# Designing a minibinder for a Bacteroidales DUF4376 domain-containing protein

Target, a DUF4376 domain-containing protein: MKFEIVNIEEFSGGMAQIYSVMFENDDTTLMDHFFEDNAQYSEELEEMAKKLQTMGNDTGCRIQFFKENEGAPGDGVVAFWYKQMRLYCLRIGSACIILGDGGYKPPEISAYQEDELLNSKAQQMRKLAACINKAIVNKDLMVGDDGTITTTDFIELDI

Starting binder: MKTLKEKRRLQKELKEFLKEEARERGLTGFALIFKKNNPDDTVNALILLNFKDEDGREKSASYHEEYDLDDVEGVKRALKRILEDFLR

Backbone model:
């Protein structure tokens, strides 16, 4: 399934560029889907959106905003979180993150793998990350020091 | 009743509208984030605004609104009022 990486202008700023993913048959990003599906957690969504604006404009995507210990290290997939909400993303550094999807983590589980929905969203981001990381290694996709993503004309991002 | 595709096109138009109006007024941060589309033609939205004054002091606000996508011009007027209220 082909996808594109879409800049989220509302969250991007001088300290970080924040992106999400749009599959070829969709007219919304995974981040849009996350906000739509979790609308009942209004306080959590508001605080997460505020923190994303802070990352873009003021701080960059500091590692303290994310949980790394819930997945395989080394692929860059982390969880941006507030309370029980988790939003899986690829953190390429303090200047660039790519937002996936996520959900509510039940307080009784210790890891996302114990929840079918969260595990499916984390694995989706891992598949996207594998594709994106390969494109970076092949120099078909480049991430500038300012977080700007550029691609070659013939890049195909497909999972 | 609008299709989901028509609703999302209008939402994009409103995001661009807020972007233009916020930048014209000198805001340093702004977002219009749409939550779940309701079964009718309304949508819930989160609006985040930031401004840095001449002294470098920061001001921020958030607004939770429900908008009628059958009245896009009314939504644009409401967004302008929110921007004016924030900067007052």
């Amino acid at each position: 399934m082909k996808f594109e990486i879409v800049n989220i202008e509302e969250f991007s700023g001088g300290m970080a560029q924040i992106y999400s993913v749009m599959f070829e048959n969709d007219d919304t990003t995974l981040m849009d889907h996350f906000f739509e599906d979790n609308a009942q957690y209004s306080e959590e969504l508001e605080e997460m959106a505020k923190k994303l604006q802070t990352m873009g404009n003021d701080t960059g995507c500091r590692i303290q905003f994310f949980k790394e210990n819930e997945g395989a290290p080394g692929d860059g997939v982390v969880a941006f979180w507030y309370k029980q909400m988790r939003l899986y993303c690829l953190r390429i550094g303090s200047a660039c993150i790519i937002l996936g999807d996520g959900g509510y983590k039940p307080p009784e589980i210790s890891a996302y793998q114990e929840d079918e929905l969260l595990n499916s969203k984390a694995q989706q981001m891992r598949k996207l990350a594998a594709c994106i990381n390969k494109a970076i290694v092949n120099k078909d996709l480049m991430v500038g020091d300012d977080g700007t993503i550029t691609t070659t004309d013939f890049i195909e991002l497909d999972i | 009743m609008k299709t989901l595709k028509e609703k999302r096109r209008l939402q994009k138009e409103l995001k661009e509208f807020l972007k233009e109006e916020a930048r014209e007024r000198g805001l340093t941060g702004f977002a219009l984030i749409f939550k779940k589309n309701n079964p009718d033609d309304t949508v819930n939205a989160l609006i985040l605004l930031n401004f840095k004054d001449e002294d470098g002091r920061e001001k921020s606000a958030s607004y939770h609104e429900e908008y009628d996508l059958d009245d896009v011009e009314g939504v644009k007027r409401a967004l302008k009022r929110i921007l004016e209220d924030f900067l007052r």

Every structure and effect on binding below came from computation rather than experiment.

## 1. A45L and V75I

Binder residues A45, in strand 2, and V75, in helix 2, had no steady contact with the target. Carrying A45L and V75I, the binder was predicted to bind better than the starting design, and this mutant became the parent sequence. Neither new side chain engaged the target, so the contacts left the gain unexplained.

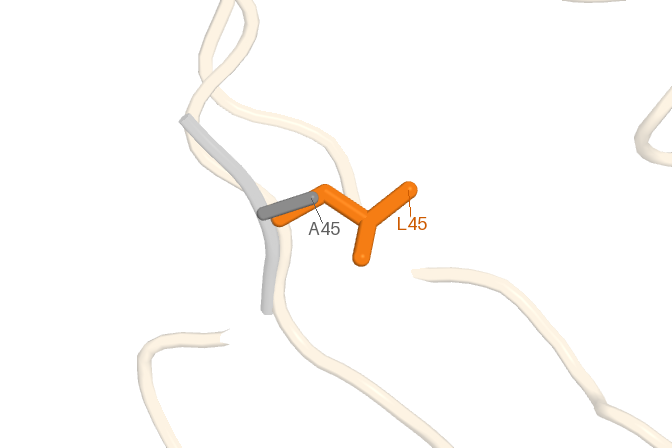
A45L, with the old side chain gray, the new one orange, and no target residue (blue in other close-ups) near enough to draw. Here and below, any dashes link polar atoms that lie close in one sampled model; the description keeps to bonds found in a majority of the models.

## 2. K5R and L48M

Binder K5, in helix 1, grazed target D27, while L48, in strand 2, rested against target A49, K50 and Q53. The changes seemed to hurt predicted binding and were dropped. R5 formed a salt bridge with D27, but M48 no longer reached Q53, and the binder lost contacts with target E10, F11 and S42. These losses may have outweighed the new charge pair.

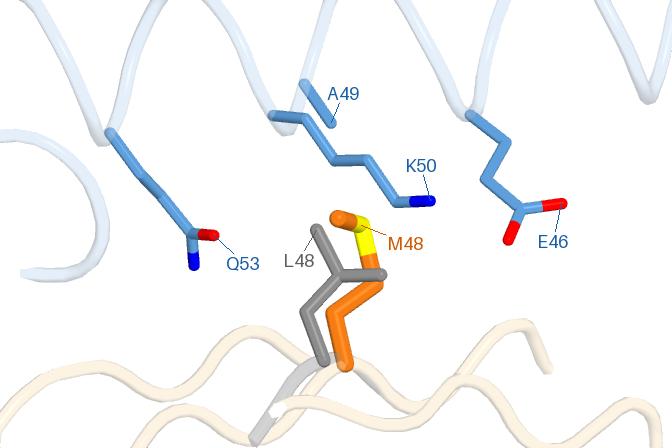
L48M beside target E46, A49, K50 and Q53.

## 3. K35F

Binder K35, in strand 1, hydrogen-bonded to target S42. What K35F produced was much tighter predicted binding, and the mutant became the parent sequence. The new ring only brushed target E36, but the binder shifted: its F30 settled against target A49 and K50, and its G29 made a backbone hydrogen bond to Q53. Salt bridges to target D32 and E36 disappeared. The benefit probably came from the new placement more than from the ring's own contact.

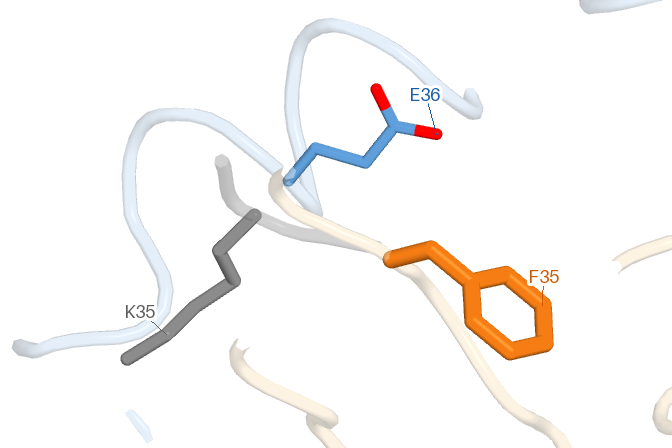
K35F near target E36, with the old binder laid onto the new pose.

## 4. R8I and K36H

Binder R8, in helix 1, lay against target D27, and K36, in strand 1, formed a salt bridge with target D37. The predicted effect of R8I with K36H was unfavorable, and neither was kept. I8 still met D27, but H36 only skimmed target E36 and D37. Removing positive charge beside this acidic surface was a plausible cost of either replacement.

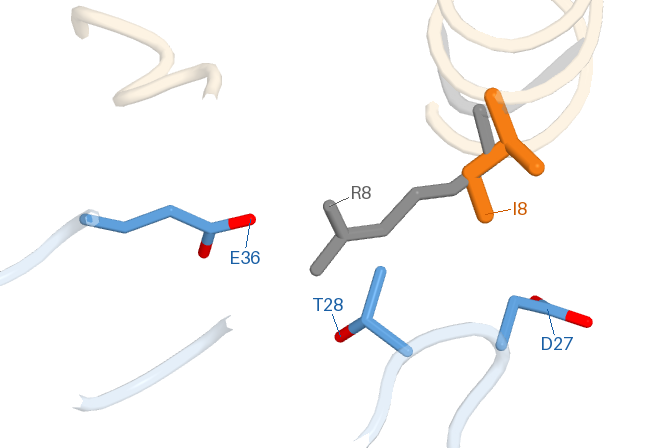
R8I beside target D27, T28 and E36.

## 5. L32T

Binder L32, in strand 1, packed against target E10 and F11. The L32T mutant looked like a step backward in predicted binding and was discarded. Threonine hydrogen-bonded to E10 but gave up the packing, suggesting that this target loop preferred a longer nonpolar side chain.

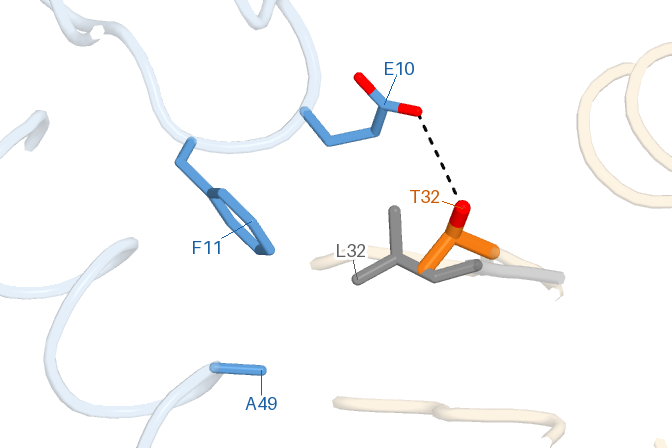
L32T beside target E10, F11 and A49.

## 6. L46Y and A61K

Binder L46, in strand 2, touched target F35, A39 and S42, and A61, in strand 3, made a backbone hydrogen bond to target E46. When introduced together, L46Y and A61K had little effect on predicted binding, so the parent sequence stood. Y46 traded S42 for target L45, and K61 hardly reached E46. New contacts from binder L4 to target N25, D26 and D27 may have offset the lost hydrogen bonding.

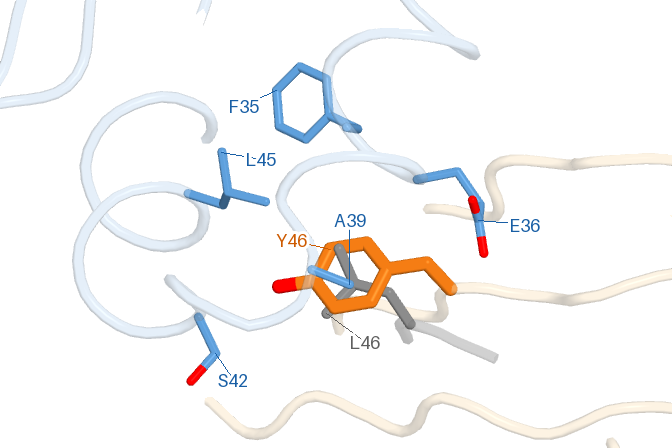
L46Y among target F35, E36, A39, S42 and L45.

## 7. L46Q

Here binder L46, which lay on target F35, A39 and S42, was replaced alone. Carrying L46Q, the binder was essentially unchanged in predicted binding, and leucine stayed. Glutamine still packed on F35 and A39 and hydrogen-bonded to the target backbone at F35, while binder S60 and A61 lost contacts with target E46. The position apparently tolerated a polar group that could find a partner.

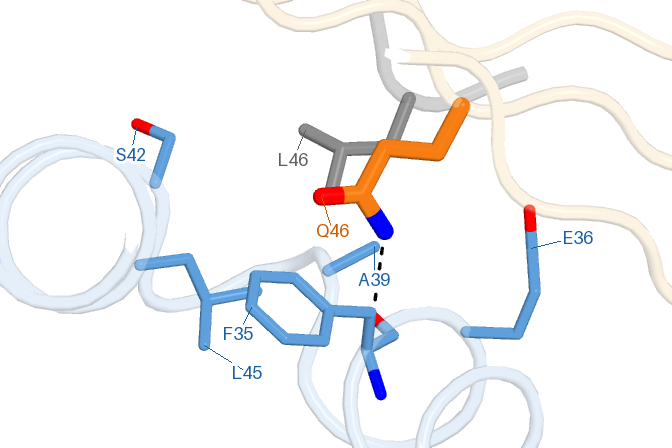
L46Q among target F35, E36, A39, S42 and L45.

## 8. L48R

In the parent sequence, L48 now sat against target F35, L45 and E46. The L48R change seemed to do little to predicted binding and was not adopted. The pose shifted, and arginine formed a salt bridge with E46 and hydrogen-bonded to target S42. Losing the packing on target F35 and the backbone bond from binder A61 to E46 may have cancelled those gains.

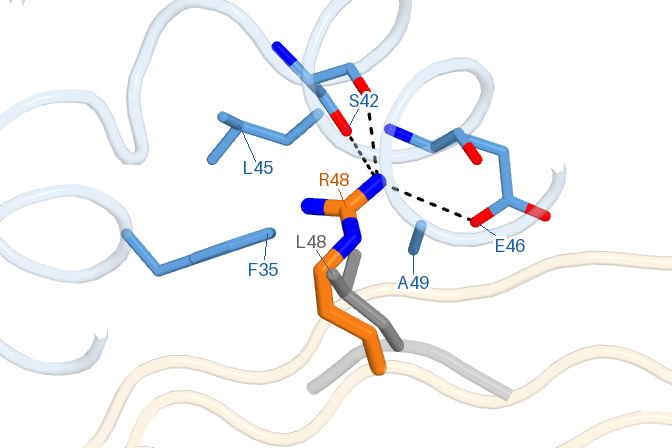
L48R among target F35, S42, L45, E46 and A49.

## 9. F30E and S62T

Binder F30, in strand 1, covered target A49, K50 and Q53. Binder S62, in strand 3, touched target S42 and hydrogen-bonded to E46. What F30E and S62T produced was weaker predicted binding, so both were set aside. In a shifted pose, T62 still bonded to target E46, whereas E30 retained only Q53. Exchanging the ring for a carboxylate seemed the likelier cause, though it was not tested alone.

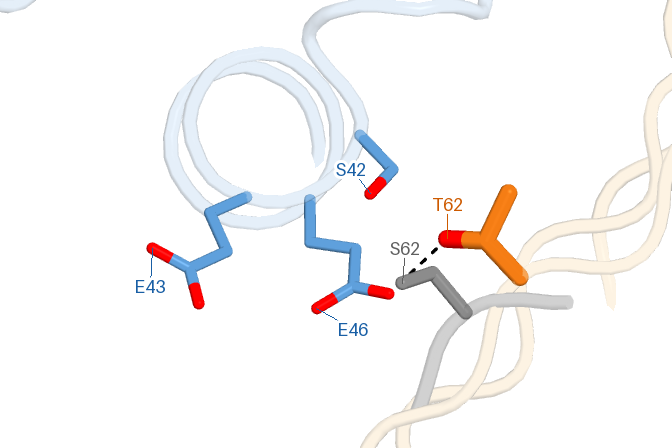
S62T beside target S42, E43 and E46.

## 10. K2L and F35Q

Binder K2, in a loop, had no steady target contact, and binder F35 lightly touched target E36. The predicted effect of K2L with F35Q was strongly unfavorable, and the mutant was rejected. L2 stayed clear of the target, while Q35 packed on target A39. The binder moved, pulling its F30 off target A49 and K50 and breaking the backbone bond to Q53. This appeared to undo the placement gained with K35F.

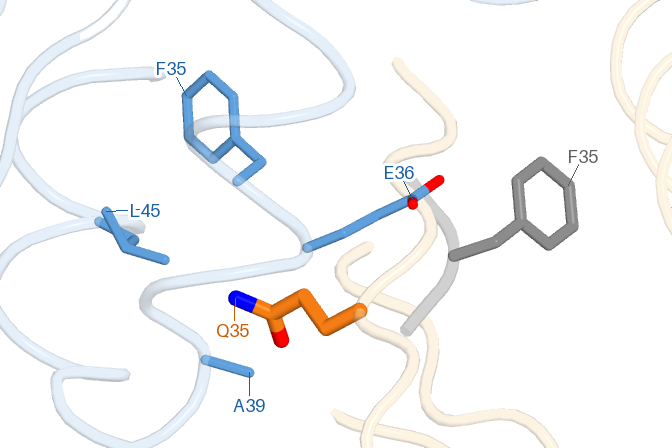
F35Q near target F35, E36, A39 and L45, with the old binder laid onto the new pose.

## 11. F35Y

This replacement added just a hydroxyl to binder F35, the ring that grazed target E36. The F35Y mutant looked like a large step backward in predicted binding, and phenylalanine was retained. Tyrosine packed against target F35, A39 and S42, but the pose shifted and binder F30 again left A49 and K50. Lysine, glutamine and tyrosine all have polar tips, which may have favored the poorer placement despite their closer contact with the target.

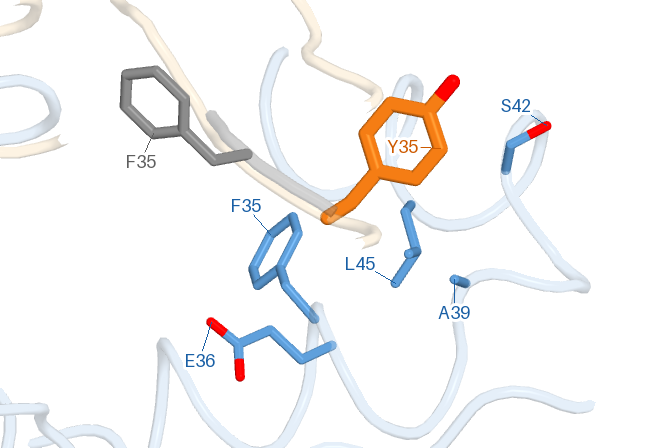
F35Y near target F35, E36, A39, S42 and L45, with the old binder laid onto the new pose.

## 12. K36L

Binder K36, the salt-bridge partner of target D37, was next replaced alone. When introduced into this binder, K36L greatly impaired predicted binding and was abandoned. Leucine only grazed target E36, and a new salt bridge from binder K15 to target D32 did not compensate. This acidic patch probably needed lysine's reach and charged tip.

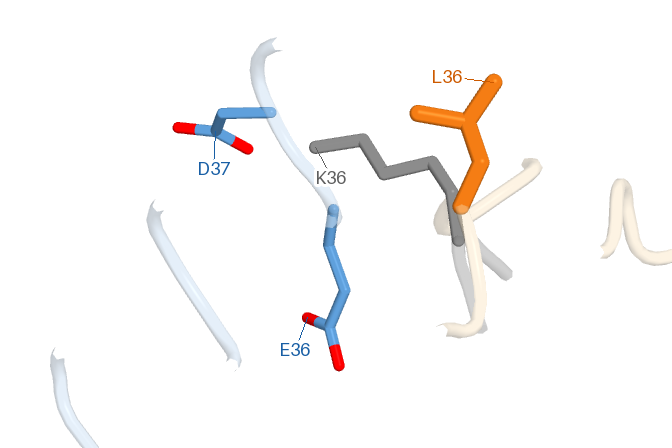
K36L beside target E36 and D37.

## 13. K36E and L46F

Binder K36 paired with target D37, and L46 lay against target F35, A39 and S42. Carrying K36E and L46F, the binder was severely impaired in predicted binding, leaving the parent sequence in place. The new glutamate made no steady contact, while F46 exchanged target F35 for L45. Charge repulsion was the likelier culprit, since position 46 had tolerated other side chains, but the effects were not separated.

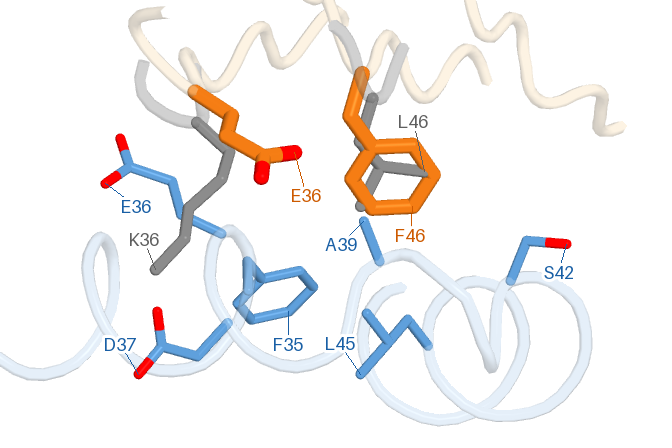
K36E and L46F near target F35, E36, D37, A39, S42 and L45.

## 14. L32M and H64Y

Binder L32 packed on target E10 and F11. Binder H64, in strand 3, touched target A39 and hydrogen-bonded to its backbone. The changes seemed to help predicted binding, and this mutant became the parent sequence. M32 preserved the loop packing, and Y64 lay across target A39 and Q40. Binder R8 regained a salt bridge with target E36, and K36 switched from its salt bridge to a hydrogen bond with the backbone of target D37. Broader packing may have contributed, but neither replacement could be credited alone.

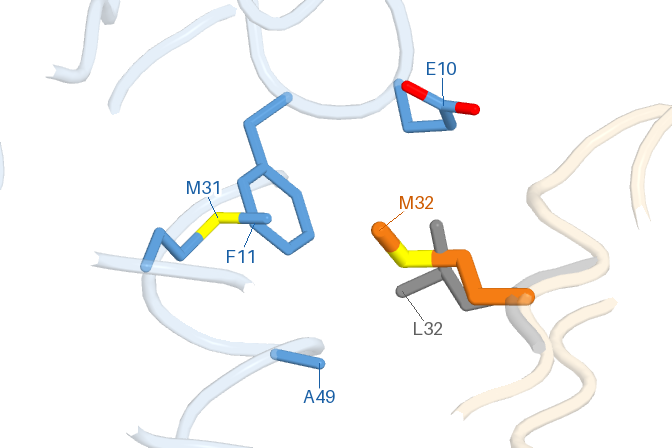
L32M beside target E10, F11, M31 and A49.

## 15. K52L and S60N

Binder K52, in strand 2, formed a salt bridge with target D58. Binder S60, in strand 3, packed on target E46 and K50 and hydrogen-bonded to E46. What K52L and S60N produced was largely unaltered predicted binding, and they were not carried forward. L52 lost contact, and N60 kept the packing without the hydrogen bond. Either those polar contacts mattered little, or a new hydrogen bond from binder N50 to target Q53 made up for them.

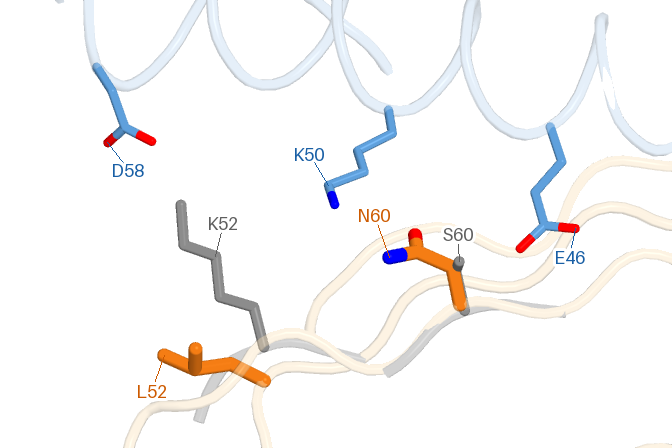
K52L and S60N near target E46, K50 and D58.

## 16. F30I and F34L

In strand 1, binder F30 touched target E10, A49, K50 and Q53, while F34 spanned target M31, D32, F35 and E36. The predicted effect of F30I with F34L was strongly unfavorable, and both were discarded. I30 reached target F11 but lost A49 and K50, and L34 lost M31 and D32. The smaller side chains probably could not cover the helical surface as the rings had, though each one's share was unknown.

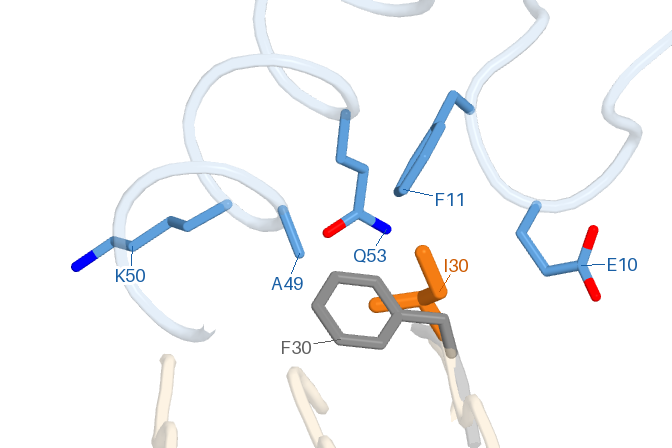
F30I among target E10, F11, A49, K50 and Q53.

## The resulting design

Mutant 14 was the best overall. It carried L32M, K35F, A45L, H64Y and V75I and was predicted to bind far better than the starting design, with a confidently modelled interface.

Final binder: MKTLKEKRRLQKELKEFLKEEARERGLTGFAMIFFKNNPDDTVNLLILLNFKDEDGREKSASYYEEYDLDDVEGIKRALKRILEDFLR

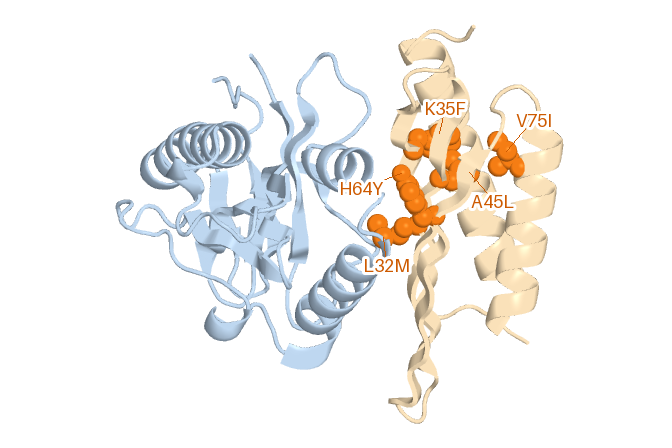
The final complex, with the target pale blue, the binder pale orange and side chains that differ from the start as orange spheres.

## What the predictions favored

The predictions favored a binder sheet with large nonpolar side chains along strand 1: F30 over target A49, K50 and Q53, methionine or leucine at 32 against target E10 and F11, and F34 over the helix around target M31 and F35. Phenylalanine at binder position 35 appeared to set the pose despite hardly touching the target. Beside it, lysine at 36 suited target D37 and Q40.

In strand 3, the favored design held target E46 with hydrogen bonds from positions 60 to 62 and placed Y64 over target A39 and Q40. Binder positions 46 and 48 tolerated polar side chains that found partners, and the salt bridge from binder K52 seemed dispensable.

The predictions argued against a polar tip at binder position 35, a short polar residue at 32, a nonpolar or acidic one at 36, and giving up the rings at 30 and 34. An added salt bridge or hydrogen bond was no guarantee of better predicted binding when existing packing was lost.